# Redesigning an antibody Fv against L-rhamnose mutarotase

Target, L-rhamnose mutarotase: MNPCLHLAQFAFIYSDNFEAAGHVKSVYLSEKKQEKWMPSTSEKFVYALDLKDDPDLIAQYKAWHAPGQVPAAINASIRDAGIAALEIYLVGNRMFMILTPGPDFDADRKAAADAASEDVQKWEALMWEFQQALPFAAPGQKWVAMDRIYSLAEQI

Starting Fv: VH: EVQLVQSGAEVKKPGSSVKVSCKASGGSSSKDELSWVRQAPGQGLEWMGAILIIFDKTNYAQKFQGRVTITADESTSTAYMELSSLRSEDTAVYYCARAKLVLSPLAYWGQGTLVTVSS VL: NFMLTQPHSVSESPGKTVTISCTRSSGDIGLTRFQWYQQRPGSAPTTVIYENDKLASGVPDRFSGSIDSSSNSASLTISGLKTEDEADYYCQSSDYKNFQVVFGGGTKLTVL

A model of the two together, with the target as the first chain:
Amino acid sequence: MNPCLHLAQFAFIYSDNFEAAGHVKSVYLSEKKQEKWMPSTSEKFVYALDLKDDPDLIAQYKAWHAPGQVPAAINASIRDAGIAALEIYLVGNRMFMILTPGPDFDADRKAAADAASEDVQKWEALMWEFQQALPFAAPGQKWVAMDRIYSLAEQI
Amino acid sequence: EVQLVQSGAEVKKPGSSVKVSCKASGGSSSKDELSWVRQAPGQGLEWMGAILIIFDKTNYAQKFQGRVTITADESTSTAYMELSSLRSEDTAVYYCARAKLVLSPLAYWGQGTLVTVSS
Amino acid sequence: NFMLTQPHSVSESPGKTVTISCTRSSGDIGLTRFQWYQQRPGSAPTTVIYENDKLASGVPDRFSGSIDSSSNSASLTISGLKTEDEADYYCQSSDYKNFQVVFGGGTKLTVL
């Protein structure tokens, strides 16, 4: 069926220590790694997925994403894919994932690597016990890509 | 359903270690969480720790941190609990108990293993 | 990081109703689920109530569970009490933040 976004078919997990540091983002890091990474790119991929609407399961899901609880192999898979930042936000039972690609990121390569990884497949199977498809998701689709419908930078 | 069968009773000397096994049969899943719970004579239930089998991820009660090691061997459907530096206060019945998911209800219990620590 | 407190013992006559309480020392009781286990002498515990108020398979419907947010407590209620209900009863909940399982101290139910 729909191959439109391989990344959207796999659950990602992420440490949720991500208060916006808004006033001087990553400029200090770019001064140390300027030629390797350009941190202020506007490119982002944004996805949505629901949790089952059960307060107990939602609390357990949040506990799994606390610092230090995500299996090291999962964090390594995300870093090895060339992802510069990955954050998951939750309101009620609805989640939004914001993925900031690095220079070497390729969504199809990430999807292929995930499909071949036993650790990622085990983690996705566990996470599916907490997650549920969006009402309009295609059969088998998990994370659904979101369209950007407004960008201030594109305004005249 | 899942059945949990534990190893037999043991008598141990203070300062030694004990390793209790818990073998699962039936429809268990690698997503299950297996807990170890002990009960000293005339006392209540005391959770010692758990392992999430799919990721070999352990969590221990603070009281037992550093003395307890919980492991699992998926190929034999067997989990183990090892308690070191045994004292007379460790005399208890040791139960394994299995939840369908992490921190979920303990739906299945083993028969218990009596460990007696005496000189 | 919380404790669950149960009465040490309760007793009641056959045919009557008994309630066993389980009070959480800190934190909102509504954020986690409660289980109740029955243990007869010489036997492993068995589940009677899970997820606050759901009966385990094979448990008579005269057993019920409830939560009271105002007292921060869970309750096990047994109506139509029978001599076979004489056992130790444990409440249990979880500390999801620290991945810990927490048991109450247990309540001995005597049926006189």

Antibody residues carry the prefix H: (heavy chain) or L: (light chain), and target residues have no prefix. Numbering runs sequentially along each chain. All structures and binding outcomes here are computed, not measured.

The site is mostly helical, formed by the target stretches from Asp54 to Pro71 and from Asp119 to Phe130. In the starting design, H:Leu52, H:Lys57, H:Val102 and L:Phe99 gather around Trp64, while H:Phe55 lies against Pro71, Lys122 and Trp123. Salt bridges join H:Lys31 to Glu129 and L:Arg33 to Asp54.

Trial 1. The H:Leu52Ile variant is predicted to bind about as well as the starting design. Both isomers rest against Trp64 from this CDR-H2 position, so moving the branch point seems to matter little. Elsewhere, L:Arg33 gains a backbone hydrogen bond with Asp56, and H:Leu101 loses contact with Phe130. Leucine stays.

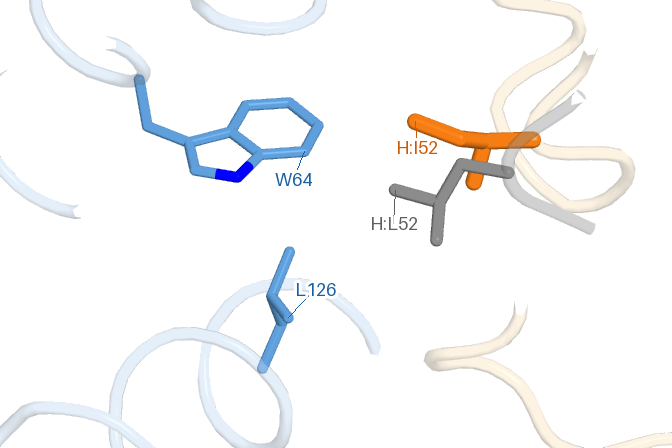
H:Leu52Ile beside Trp64 and Leu126, with the old side chain gray, the new one orange and target residues blue. Each close-up shows one of several predicted models, with close polar atoms joined by dashes; a bond that most other predictions lack is treated as absent in the text.

Trial 2. For the variant with L:Leu31Glu, L:Arg33Lys and L:Asn98His, we'd expect binding on par with the starting design's. In CDR-L1, lysine keeps arginine's contact with Asp56 but not its salt bridge to Asp54, and glutamate gives up leucine's faint touch on Asp56. Neither residue at L:98, in CDR-L3, holds a lasting target contact. The changes could each be neutral or could offset one another, and none is adopted here.

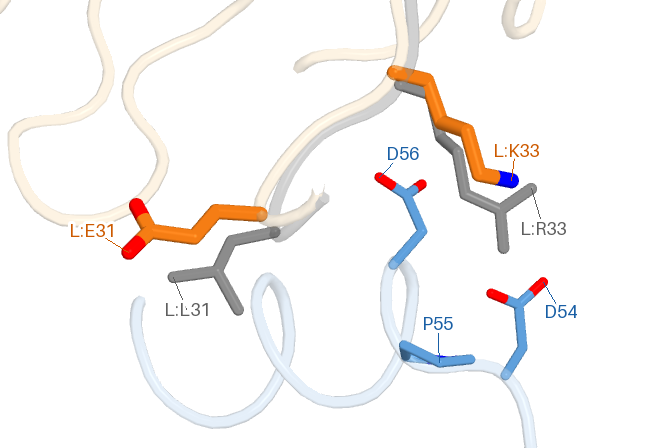
L:Arg33Lys and L:Leu31Glu, shown with Asp54, Pro55 and Asp56.

Trial 3. With H:Lys31Asn, H:Leu52Phe and L:Val101Met, modelled engagement of the target strengthens. In CDR-H1, asparagine trades the salt bridge to Glu129 for a hydrogen bond and also meets Leu126. The larger, aromatic H:Phe52 keeps Trp64 and reaches Leu126 too, while L:101 in CDR-L3 has no stable target contact before or after. Elsewhere, H:Val102 gains Gln60, L:Arg33 adds a backbone hydrogen bond with Asp56, and L:Phe99 loses Trp64. Covering the hydrophobic Leu126 plausibly helps, though no single change can take the credit. All three are carried forward.

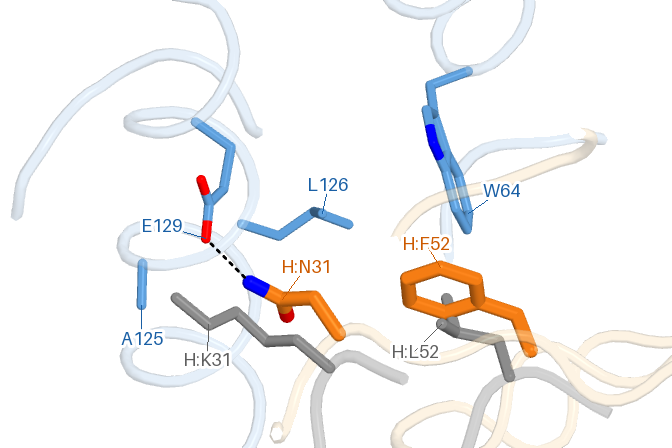
H:Lys31Asn and H:Leu52Phe, shown with Trp64, Ala125, Leu126 and Glu129.

Trial 4. The binder bearing H:Leu101Met, H:Val102Leu and L:Tyr96Trp is predicted to stick less well than the best design so far. In CDR-H3, methionine keeps Glu129 but exchanges Phe130 for Leu126, and H:102 shifts from Gln60 to Leu57 and Phe130. In CDR-L3, tryptophan retains Ala59 and Gln60 and hydrogen-bonds to Asp56 instead of packing against it. L:Phe99 regains Trp64, but H:Asn31 loses both Leu126 and its bond to Glu129, which may contribute to the decline. The set is dropped.

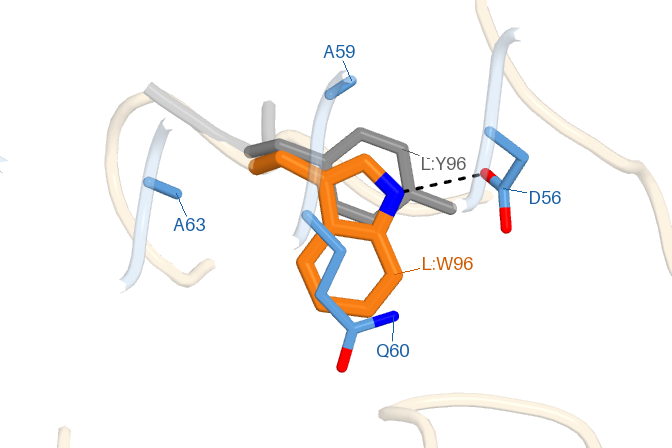
L:Tyr96Trp, shown with Asp56, Ala59, Gln60 and Ala63.

Trial 5. H:Asn31Gly is predicted to disfavor complex formation. Lacking a side chain, glycine loses the hydrogen bond to Glu129 and only grazes Leu126. This suggests that asparagine's short amide does useful work between an acidic and a hydrophobic residue. Asparagine stays.

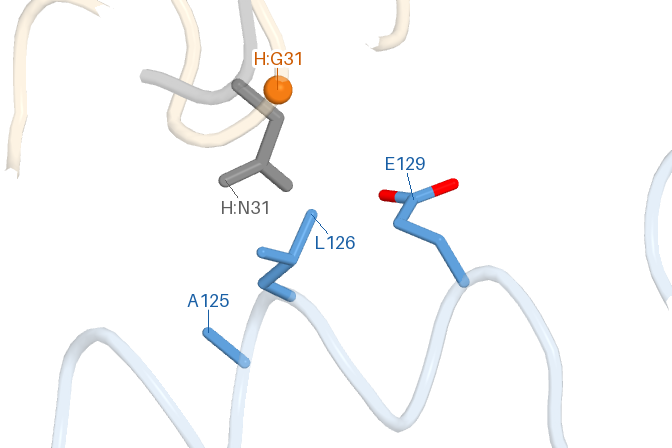
H:Asn31Gly, shown with Ala125, Leu126 and Glu129.

Trial 6. Given H:Phe52Trp, we'd expect greatly diminished binding. Phenylalanine spans Trp64 and Leu126, but the tryptophan variant cannot be placed reliably, so there are no new contacts to explain the result. The double ring may simply be too bulky. The change is rejected.

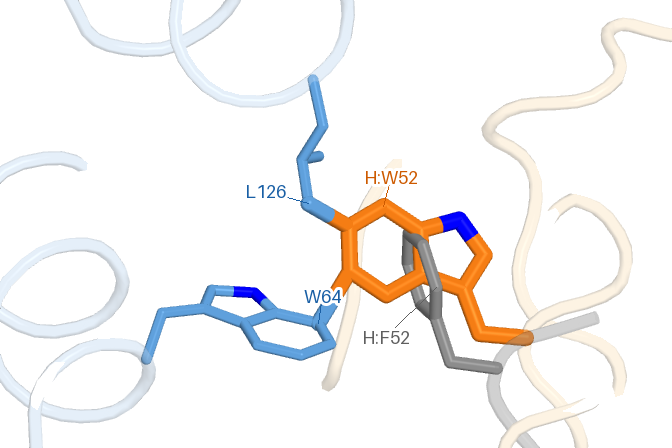
H:Phe52Trp, shown with Trp64 and Leu126.

Trial 7. With L:Leu31Glu alone, the Fv is predicted to bind better than the best design so far. Leucine only brushes Asp56, and glutamate has no persistent target contact, although nearby L:Arg33 now leans on Pro55. The contacts explain little, and any benefit may come indirectly through the shape of CDR-L1. The same change brings no net gain in trial 2, where its companions and background differ. This time it is kept.

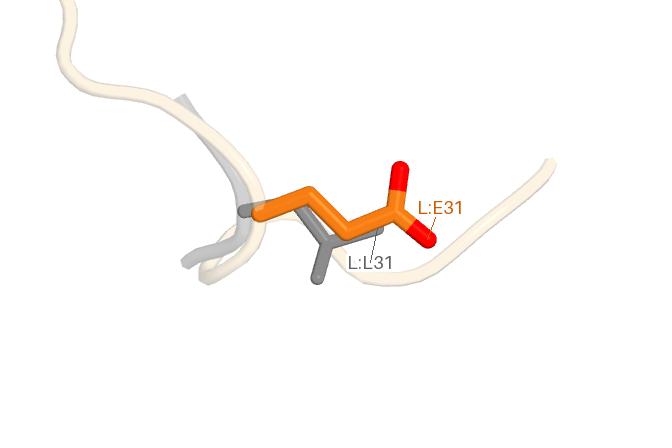
L:Leu31Glu, with no target residue close enough to be drawn.

Trial 8. For the H:Val102Asn variant, we'd expect much weaker binding than for the best design so far. Valine packs against Gln60 and Trp64 and makes a backbone hydrogen bond with Gln60. Asparagine touches and hydrogen-bonds to Trp64 but lets go of Gln60. Also lost are the H:Lys100 salt bridge to Glu129, the H:Ser104 hydrogen bond to Gln60 and the L:Arg33 contact with Pro55. A polar side chain here appears to unsettle CDR-H3, so valine stays.

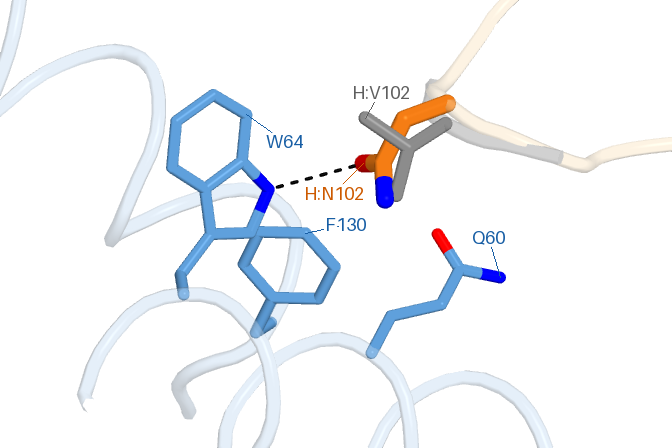
H:Val102Asn, shown with Gln60, Trp64 and Phe130.

Trial 9. With L:Phe99Trp, predicted engagement of the target intensifies. In the best design so far, this CDR-L3 phenylalanine touches Ala63 and Gln69. Tryptophan keeps both and adds Trp64, with no contact lost elsewhere. Its broader ring probably covers hydrophobic surface that phenylalanine leaves open. The change is carried forward.

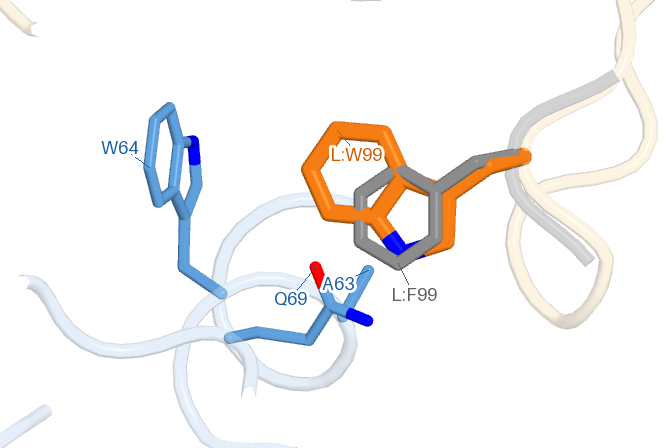
L:Phe99Trp, shown with Ala63, Trp64 and Gln69.

Trial 10. The binder bearing H:Lys57Ser is expected to hold the target less well than the best design so far. From CDR-H2, lysine lies along Trp64 and Gln69 and hydrogen-bonds to the latter. The much shorter serine keeps only Trp64. H:Asn59 picks up a hydrogen bond to Gln69, but this apparently does not make up for the lost reach. Lysine stays.

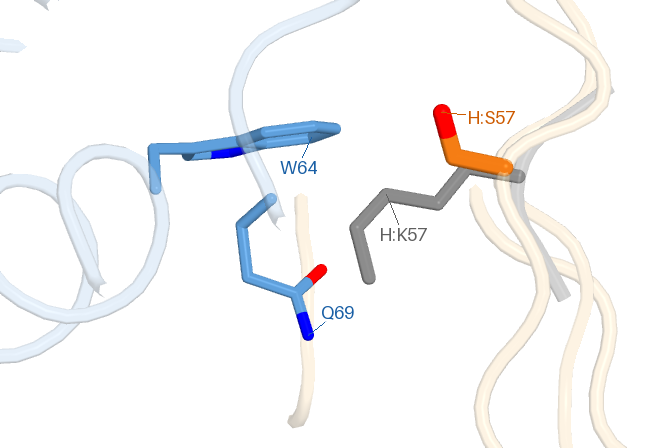
H:Lys57Ser, shown with Trp64 and Gln69.

Trial 11. H:Leu101Phe is predicted to strongly disfavor complex formation. Phenylalanine retains leucine's contacts with Glu129 and Phe130 and adds Leu57 and Leu126. However, H:Asn31 loses its hydrogen bond to Glu129, and H:Val102 its backbone bond to Gln60. The ring may win its extra packing by displacing its neighbors, so touching more of the target need not help. Leucine is retained.

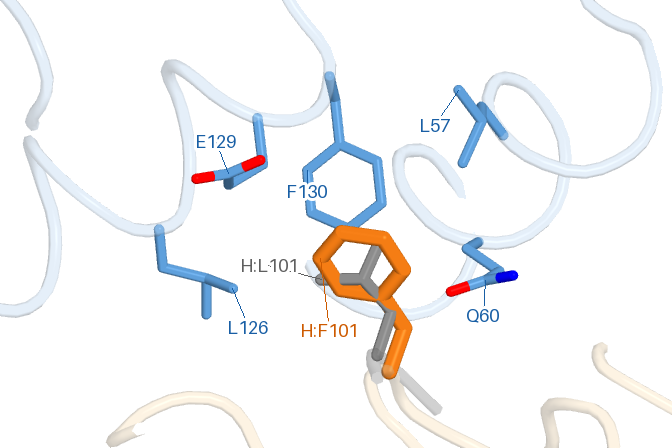
H:Leu101Phe, shown with Leu57, Gln60, Leu126, Glu129 and Phe130.

Trial 12. Given H:Lys57Asp, we'd expect diminished binding. Like serine, aspartate still meets Trp64 but neither packs against Gln69 nor bonds to it. Since a neutral and an acidic replacement both fall short, losing Gln69 is a simpler explanation than charge reversal. The change is dropped.

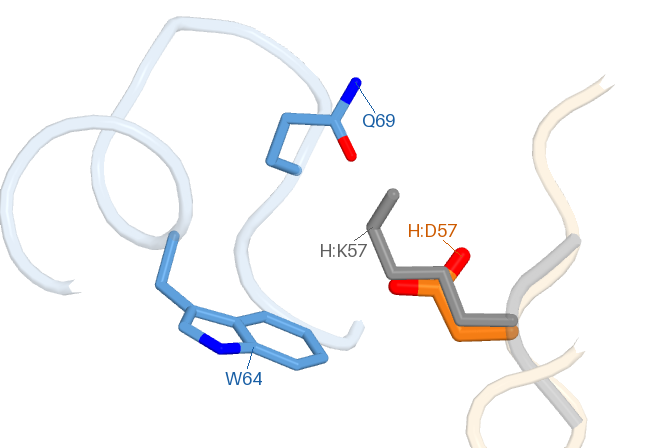
H:Lys57Asp, shown with Trp64 and Gln69.

Trial 13. For the H:Phe55Gln variant, the modelled interface is far weaker. This CDR-H2 phenylalanine sits against Pro71, Lys122, Trp123 and Leu126. Glutamine leaves that patch for Trp64, and H:Lys57 stops packing against Gln69. A flexible amide seems a poor substitute for a flat ring among these rings and aliphatic chains. Phenylalanine stays.

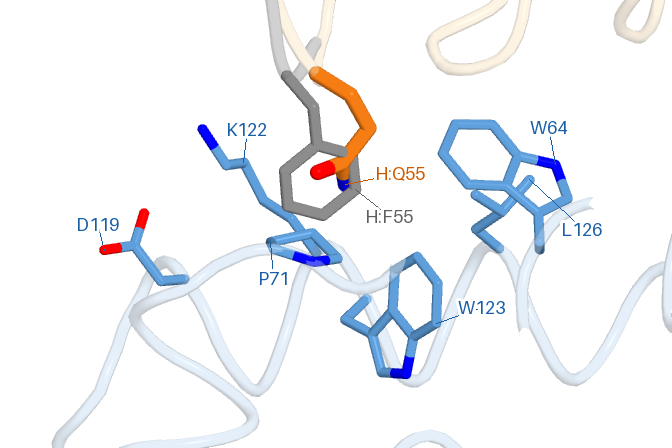
H:Phe55Gln, shown with Trp64, Pro71, Asp119, Lys122, Trp123 and Leu126.

Trial 14. With H:Phe52Ile, computed engagement of the target wanes sharply. Isoleucine keeps Trp64 but misses Leu126. H:Val102 also loses Trp64, and the H:Lys100 salt bridge to Glu129 breaks. Isoleucine matches leucine in trial 1, where neither reaches Leu126, which suggests that phenylalanine's advantage lies in spanning both target residues. The change is rejected.

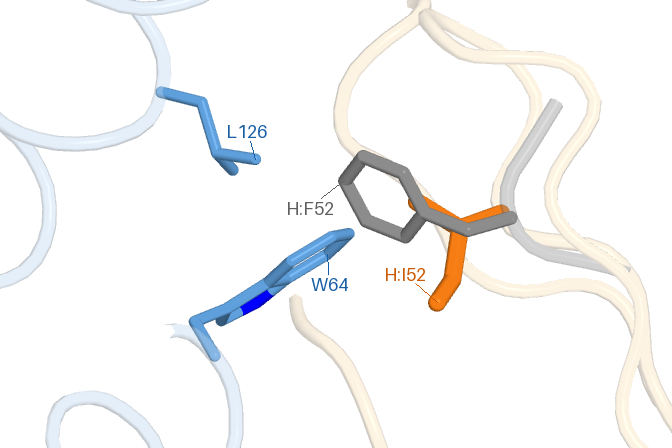
H:Phe52Ile, shown with Trp64 and Leu126.

Trial 15. The binder bearing H:Phe52Asn is predicted to stick far less well than the best design so far. Asparagine likewise touches Trp64 without Leu126, and the hydrogen bonds from H:Asn31 to Glu129 and from H:Ser104 to Gln60 disappear. It is probably too small and too polar for this hydrophobic spot. Phenylalanine remains.

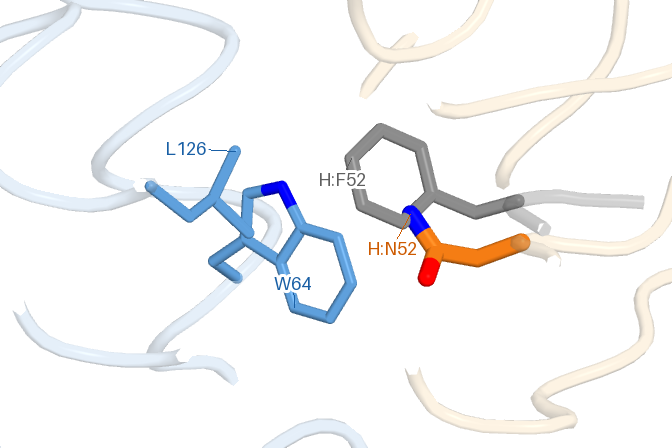
H:Phe52Asn, shown with Trp64 and Leu126.

Trial 16. Together, H:Phe52Leu, H:Lys57Asn and H:Val102Leu are expected to strongly disfavor complex formation. All three positions still touch Trp64, but H:52 loses Leu126, H:57 loses Gln69, and H:102 holds Gln60 only through its backbone hydrogen bond. H:Asn31 also slips off Leu126. The losses echo earlier trials, though their separate costs cannot be told apart. None of the changes is kept.

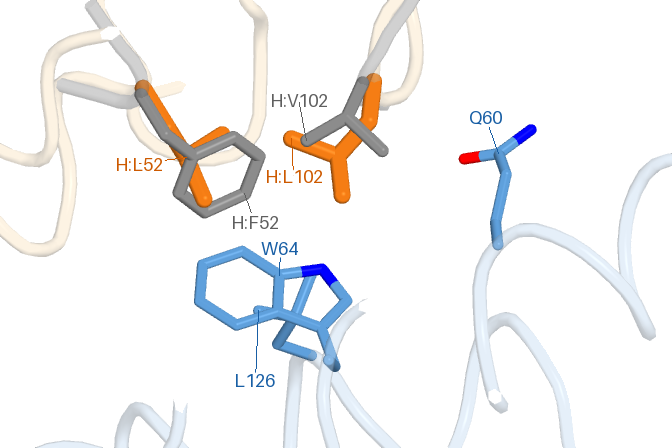
H:Val102Leu and H:Phe52Leu, shown with Gln60, Trp64 and Leu126.

The best design overall comes from trial 9 and carries H:Lys31Asn, H:Leu52Phe, L:Leu31Glu, L:Phe99Trp and L:Val101Met. It is predicted to bind far better than the starting design, and its interface is modelled with confidence.

Final Fv: VH: EVQLVQSGAEVKKPGSSVKVSCKASGGSSSNDELSWVRQAPGQGLEWMGAIFIIFDKTNYAQKFQGRVTITADESTSTAYMELSSLRSEDTAVYYCARAKLVLSPLAYWGQGTLVTVSS VL: NFMLTQPHSVSESPGKTVTISCTRSSGDIGETRFQWYQQRPGSAPTTVIYENDKLASGVPDRFSGSIDSSSNSASLTISGLKTEDEADYYCQSSDYKNWQMVFGGGTKLTVL

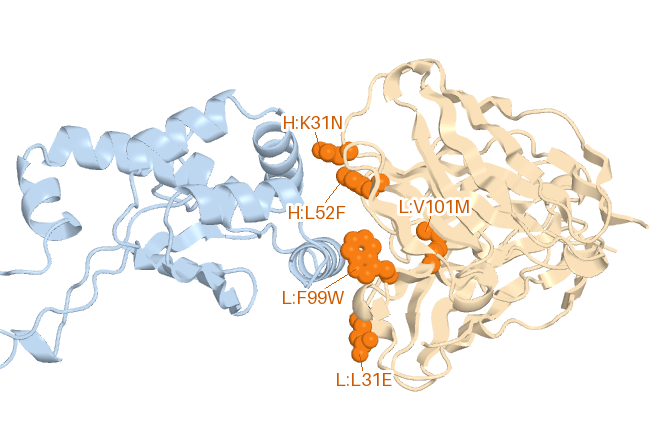
The whole final complex, with the target pale blue, the binder pale orange and the side chains that differ from the start as orange spheres.

Against this target, the predictions favor aromatic rings over the hydrophobic surface around Trp64 and Leu126. Phenylalanine at H:52 spans those two residues, phenylalanine at H:55 covers the patch around Trp123, and tryptophan at L:99 reaches Ala63, Trp64 and Gln69. CDR-H3 does best with modest aliphatic side chains: leucine at H:101 against Glu129 and Phe130, and valine at H:102 against Gln60 and Trp64.

Around this core, the predictions favor polar side chains of suitable length, with asparagine at H:31 for Glu129 and lysine at H:57 for Gln69. The final model also pairs H:Lys100 with Glu129, H:Ser104 with Gln60, L:Arg33 with Asp54, and L:Tyr96 with Asp56 and Gln60, though no trial isolates their value. Glutamate is favored at L:31 despite lacking a direct contact, while the contribution of L:Met101 is unknown.

The changes to avoid are small or polar replacements at H:52, polar ones at H:55 and H:102, short side chains at H:57 and glycine at H:31. Extra bulk also has limits, since tryptophan at H:52 and phenylalanine at H:101 both sharply weaken predicted binding.